Client: Which surface of the target does this binder cover? The target is an L,D-TPase catalytic domain-containing protein from Bacillales: MFALLLIFLLPSGAHAASGQKLDSKYTRYAQFIVIDKSSNKLMYYEKGKLIKSFSVATGKKPSYTPEGLFKIHEKVKNRPYYKERIKGGDPRNPLGARWLGINVKINGKASYAYAIHGTNNPGSIGKYVSAGCIRMHNKDVIWLYDRVKMSTPVLIQK

The starting design is a 72-residue minibinder: QSRLSDEEFARRAFRDLARQFGRRQFRRALRDFLRDGRDSAFYNRLKRFAADDFGLSARDFEEVFRYALRQA

Folding the sequences together gives this model.
């Protein structure tokens, strides 16, 4: 009669046991990221095992956040927001603490406009509000950044 | 203060823009601009890249590009 006690040991903010099984063709990768737009979740896998799941914000319209298999091609701590000349690390910086650029291709050319990044607006997490990037809580993107290597695959799906 | 100074902005944005566009292609844009001015096709290609992929306003791009010309 103590099976219920083990349930209380799971973190309330993470559902490690309930995550969608990674397609077997991707389980060979040391690290793999799935972004599910329909649920606004990011799932992080190591060798096919779900390690952690996070809430994210994605594009205001479905087409704003492209679907496909991409990879991490840039990692930046405290990226400046050049559009508004805001210093990296500043509380007003909408990019937050970390930037994980993904290699979305537009007309055969890599775009530097897409990333998984933090936020200065935590109330936006879980919503369809971005111009196309994937937003995370700063604590969550720091956790991910510290583990994720360059070229880690990122699957963005419906 | 949360804003980059004008000098810090120009220096950092120049470095990153040149790297992302491609340093040889950036140098070509500078050379072609010095020859043909704002009608240069390659200058306007860089300007469009800066806006679409790097997120600079036209005014900010002009500032970065002017800084880059002073470094050449």
């Amino acid at each position: 009669m103590f099976a219920l006690l083990l349930i209380f040991l799971l973190p309330s903010g993470a559902h490690a046991a309930s995550g969608q099984k990674l397609d077997s063709k991707y389980t060979r990768y040391a690290q793999f990221i799935v972004i599910d737009k329909s649920s606004n979740k990011l799932m992080y896998y190591e060798k096919g095992k779900l390690i952690k799941s996070f809430s994210v914000a994605t594009g205001k319209k479905p087409s704003y956040t492209p679907e496909g298999l991409f990879k991490i091609h840039e990692k930046v701590k405290n990226r400046p927001y050049y559009k508004e000349r805001i210093k990296g690390g500043d509380p007003r910086n909408p990019l937050g603490a970390r930037w994980l650029g993904i290699n979305v291709k537009i007309n055969g050319k890599a775009s530097y406009a897409y990333a998984i990044h933090g936020t200065n607006n935590p109330g936006s997490i879980g919503k369809y509000v971005s111009a196309g990037c994937i937003r995370m809580h700063n604590k969550d993107v720091i956790w991910l950044y510290d583990r994720v290597k360059m070229s880690t695959p990122v699957l963005i799906q419906k | 203060q949360s804003r980059l100074s004008d000098e810090e902005f120009a220096r950092r944005a120049f470095r990153d823009l040149a790297r992302q566009f491609g340093r040889r292609q950036f140098r070509r844009a500078l050379r072609d601009f010095l020859r043909d001015g704002r009608d240069s096709a390659f200058y306007n290609r860089l300007k469009r890249f800066a806006a679409d992929d790097f997120g600079l306003s036209a005014r900010d791009f002009e500032e970065v590009f002017r800084y880059a010309l002073r470094q050449a």

Consultant: It covers mostly loops, around target residues Y82, R85, K87 and Y112, along with E74 on a strand. All structures and changes in binding here come from computation, not measurement.

Client: The first round is F9->L in the binder's first helix, where the phenylalanine lies against target Y82 and R85. What happens?

Consultant: It is predicted to be tolerated, and the start remains the reference. Leucine keeps only Y82, and the binder's E8 gains a salt bridge to target K87 while other contacts lapse, perhaps evening things out.

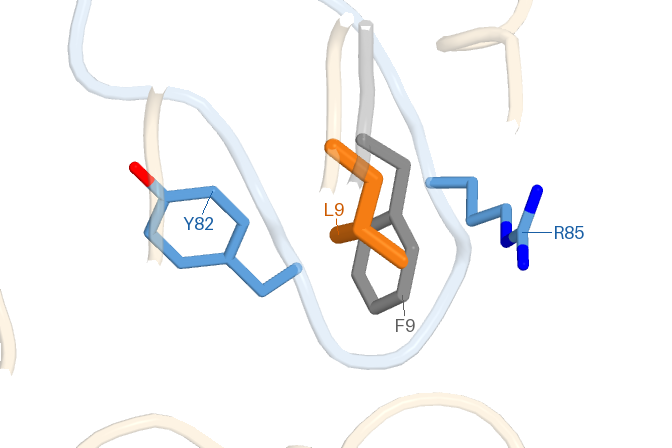
F9->L near target Y82 and R85, with the old side chain gray, the new one orange and target residues blue. Only one of the repeated predictions is pictured each time, with dashes for its possible hydrogen bonds; the text counts only contacts that most of the models share.

Client: What about Q20->R? That glutamine rests on target Y112.

Consultant: Computed binding hardly moves. Arginine forms a salt bridge with target E74 but approaches the positive R79, so attraction and repulsion may cancel.

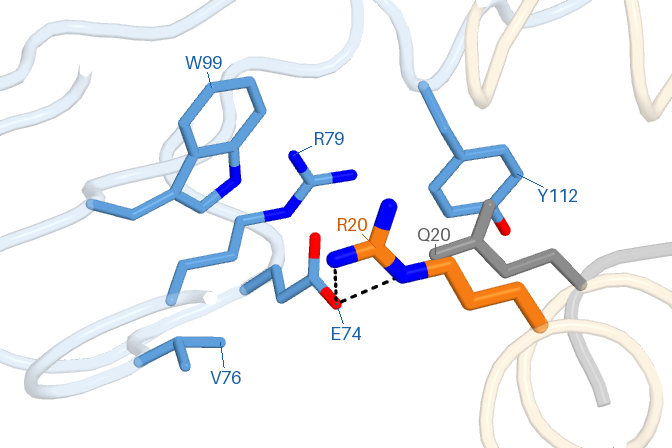
Q20->R among target E74, R79 and Y112.

Client: And R12->L, where the arginine leans on target Y82?

Consultant: Computed binding goes up, making this the reference. Leucine still touches Y82, and its backbone now hydrogen-bonds to it. A compact nonpolar neighbor probably suits the ring better than a flexible, charged one.

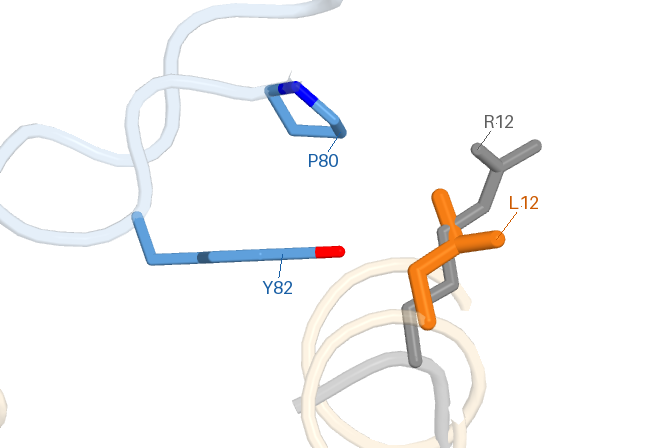
R12->L beside target P80 and Y82.

Client: The adjacent alanine also touches target Y82. How does A13->F fare?

Consultant: It is expected to be a much weaker binder. Phenylalanine still contacts Y82, but presumably crowds a space that fits a methyl group.

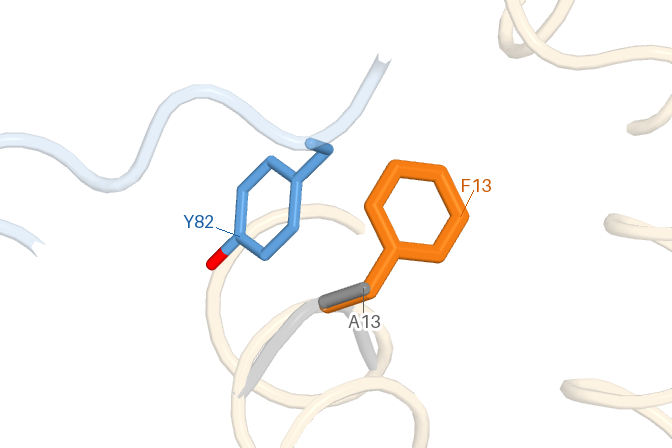
A13->F beside target Y82.

Client: L4->K alters a loop leucine that contacts target Y82, R85 and K87, with a backbone hydrogen bond to R85.

Consultant: That is predicted to be severely damaging. The variant has no reliable modelled placement, so its contacts are unknown. Lysine would plausibly be repelled by R85 and K87.

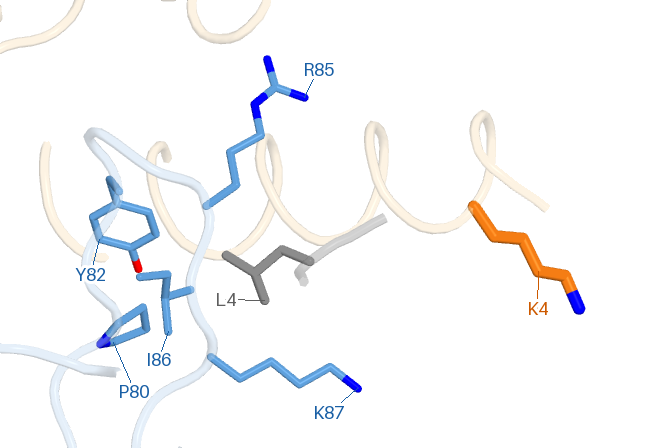
L4->K, laid onto the earlier design's pose, near target Y82, R85 and K87.

Client: What does F9->W do to the ring lying against target Y82 and R85?

Consultant: The predicted effect is negative. Tryptophan keeps both and hydrogen-bonds to the Y82 backbone, but binder L4 loses touch with Y82. Since leucine is tolerated, excess bulk is the likely problem.

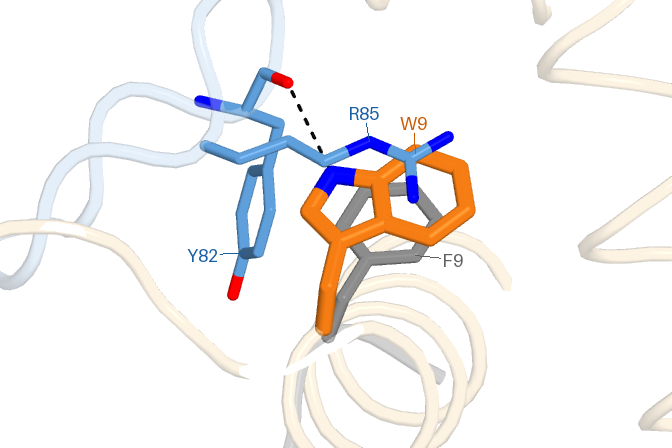
F9->W against target Y82 and R85.

Client: In the third helix, D53 hydrogen-bonds to target S111 and the Y112 backbone. What of D53->R?

Consultant: Computed binding stays level. Arginine lies against target R79, W99 and Y112 and pairs with E74, but binder R19 loses its own bridge to E74. That exchange and the like charge of R79 may offset the gains.

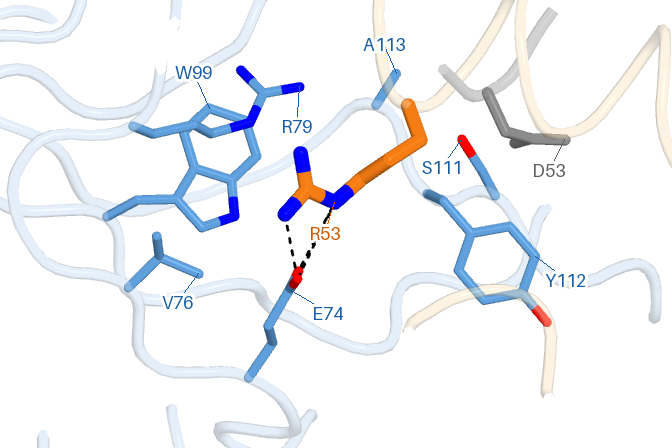
D53->R near target E74, R79, W99, S111 and Y112.

Client: E63->Q removes a fourth-helix charge that pairs with target R85.

Consultant: The replacement is predicted to be tolerated. Glutamine hydrogen-bonds to R85, suggesting that a polar partner suffices here.

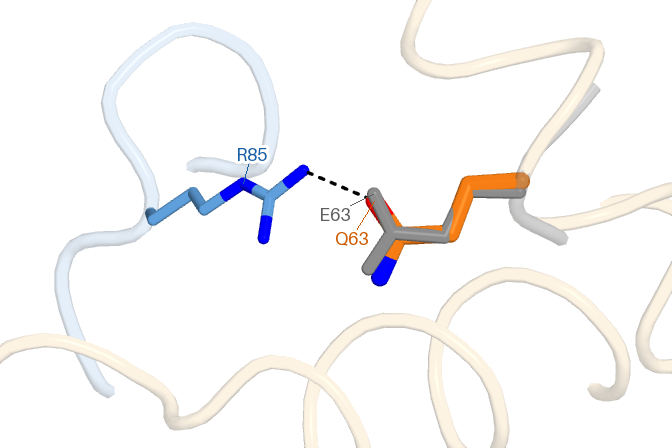
E63->Q beside target R85.

Client: And E8->H, where the glutamate only grazes target K87?

Consultant: Computed binding goes down. Histidine makes no lasting target contact, and losing a negative charge near K87 may be the cost.

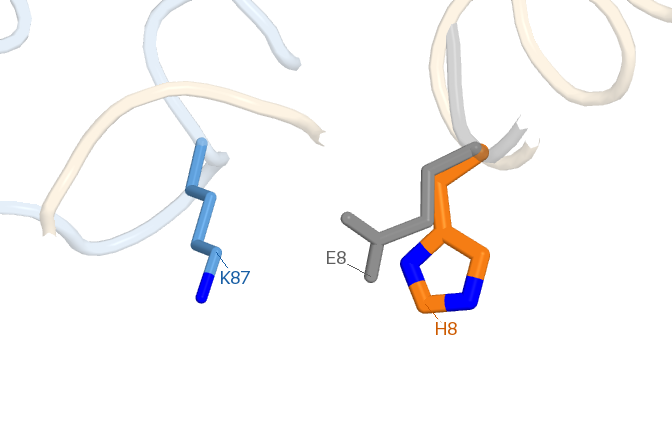
E8->H near target K87.

Client: In the reference, Q20 hydrogen-bonds to target E74 and rests on Y112. How about Q20->A?

Consultant: It is expected to be a far stronger binder and becomes the reference. Alanine keeps Y112 without the hydrogen bond, and binder L56 now reaches target Y82. A small side chain may allow a closer fit than glutamine or arginine does.

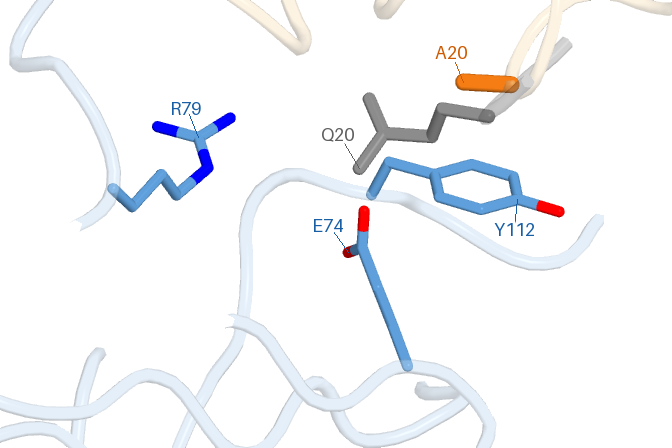
Q20->A near target E74, R79 and Y112.

Client: S40->G changes a loop serine with no stable target contact.

Consultant: The predicted effect is neutral. Glycine makes none either, as expected away from the interface.

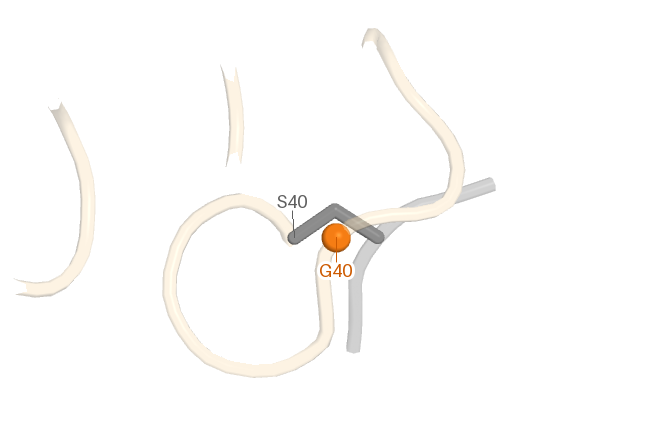
S40->G, with no target residue close enough to draw.

Client: What about K47->R in the third helix, where the lysine is also clear of the target?

Consultant: It is predicted to impair binding. Arginine stays clear too, while binder L56 loses target Y82. The contacts do not explain how so mild a replacement causes this.

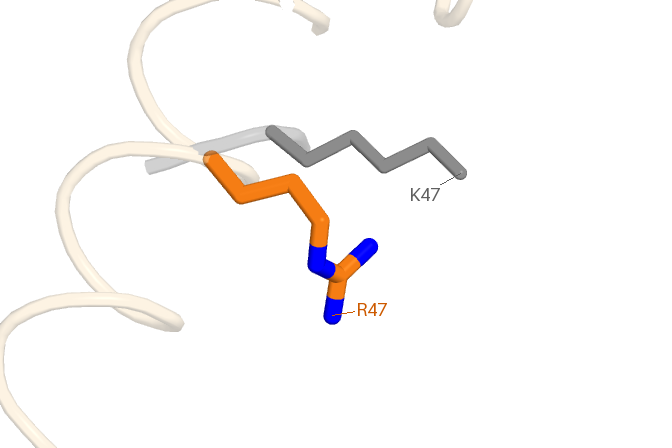
K47->R, with no target residue in drawing range.

Client: F21->Y adds a hydroxyl to a first-helix ring that has no persistent target contact.

Consultant: Computed binding is essentially unchanged. Tyrosine stays off the target, and a lost hydrogen bond from binder R3 to the target's E84 backbone seems to matter little.

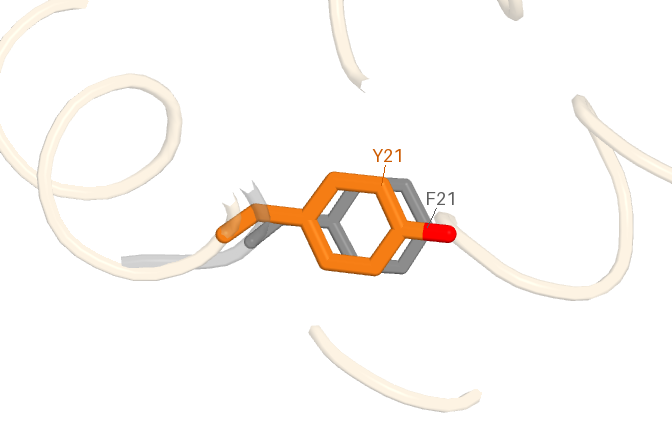
F21->Y, with no target residue nearby to show.

Client: D16 both touches and hydrogen-bonds to target Y82. What follows from D16->F?

Consultant: Computed binding falls sharply. Phenylalanine contacts target E74, R79 and Y82, but the hydrogen bond goes, binder L4 and F54 lose Y82, and so does the L12 backbone. The ring probably disrupts the whole arrangement around that tyrosine.

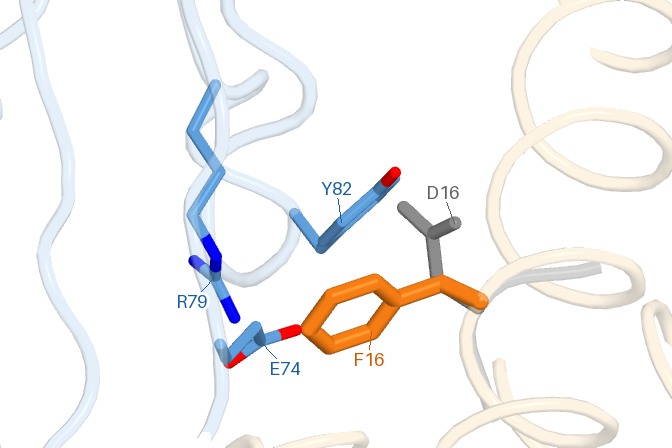
D16->F among target E74, R79 and Y82.

Client: And F54->A, at a third-helix ring that sits against target Y82?

Consultant: The predicted effect is strongly negative. Alanine no longer holds on to the target, and new hydrogen bonds from binder S2 and D53 apparently cannot replace the nonpolar packing.

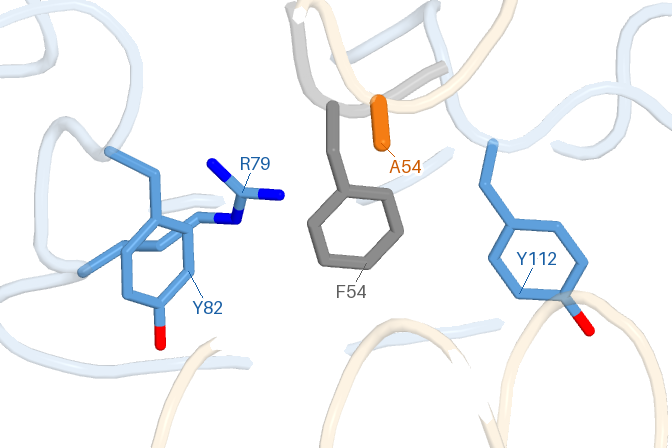
F54->A near target R79, Y82 and Y112.

Client: E8->D shortens the glutamate that brushes target K87.

Consultant: It is predicted to be tolerated. Like histidine, aspartate has no lasting contact, but it keeps the charge, which suggests that longer-range attraction counts here.

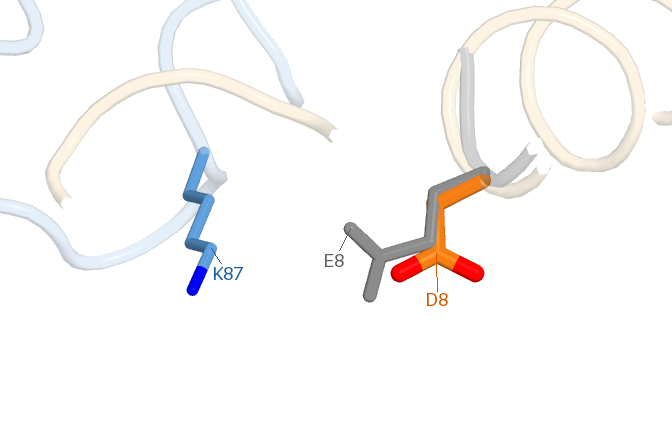
E8->D near target K87.

Client: D60->E lengthens a fourth-helix aspartate that forms a salt bridge with target R85.

Consultant: That is predicted to impair binding greatly. Glutamate only skims target K83 and R85, and binder L56 loses Y82. The bridge seems to depend on exact reach as well as charge.

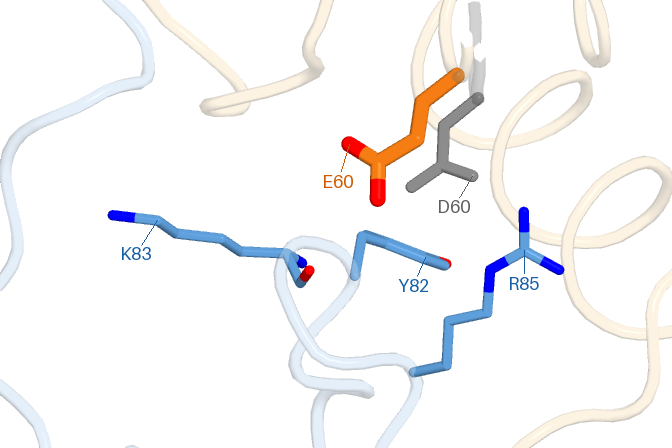
D60->E near target Y82, K83 and R85.

Client: What about L56->I, at a loop leucine touching target Y82?

Consultant: It is predicted to be advantageous and becomes the reference. Isoleucine keeps Y82, while binder F54 gains target R79 and Y112. The different branching may settle that neighboring ring into place.

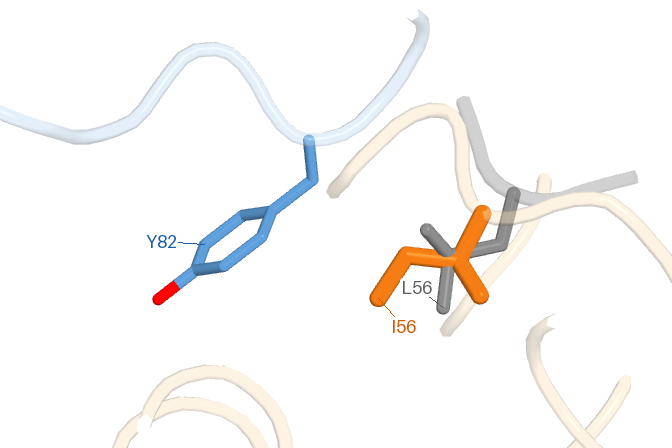
L56->I beside target Y82.

Client: Which design comes out best overall?

Consultant: The one carrying R12->L + Q20->A + L56->I, which has a confidently modelled interface and is expected to bind far more strongly than the start: QSRLSDEEFARLAFRDLARAFGRRQFRRALRDFLRDGRDSAFYNRLKRFAADDFGISARDFEEVFRYALRQA

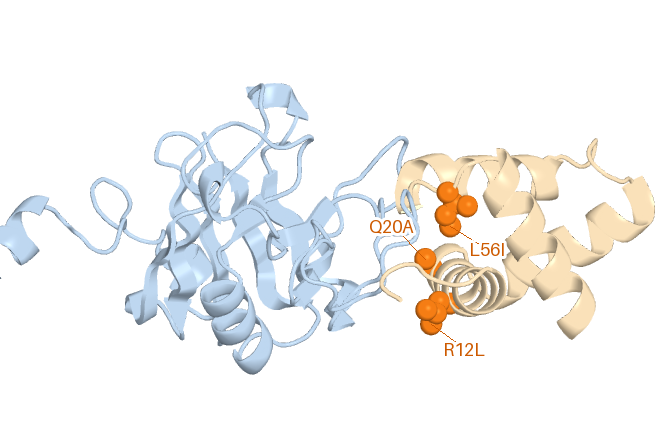
The final complex, with the target pale blue, the binder pale orange and side chains that differ from the start as orange spheres.

Client: So what does this target want from a binder?

Consultant: The predictions favor a snug, largely nonpolar enclosure for target Y82: leucine at binder position 12, alanine at 13, phenylalanine at 54, isoleucine at 56 and phenylalanine or leucine at 9, with D16 supplying a hydrogen bond. Beside target Y112, they favor alanine at 20.

Along target R85 and K87, they favor leucine at binder position 4, aspartate at 60 and an acidic residue at 8, while 63 accepts glutamate or glutamine. They argue against added bulk at 9, 13 or 16, a positive charge at 4, trimming 54 to alanine, lengthening 60 and arginine at 47. Extra contacts alone do not promise better computed binding, especially when they displace those around Y82.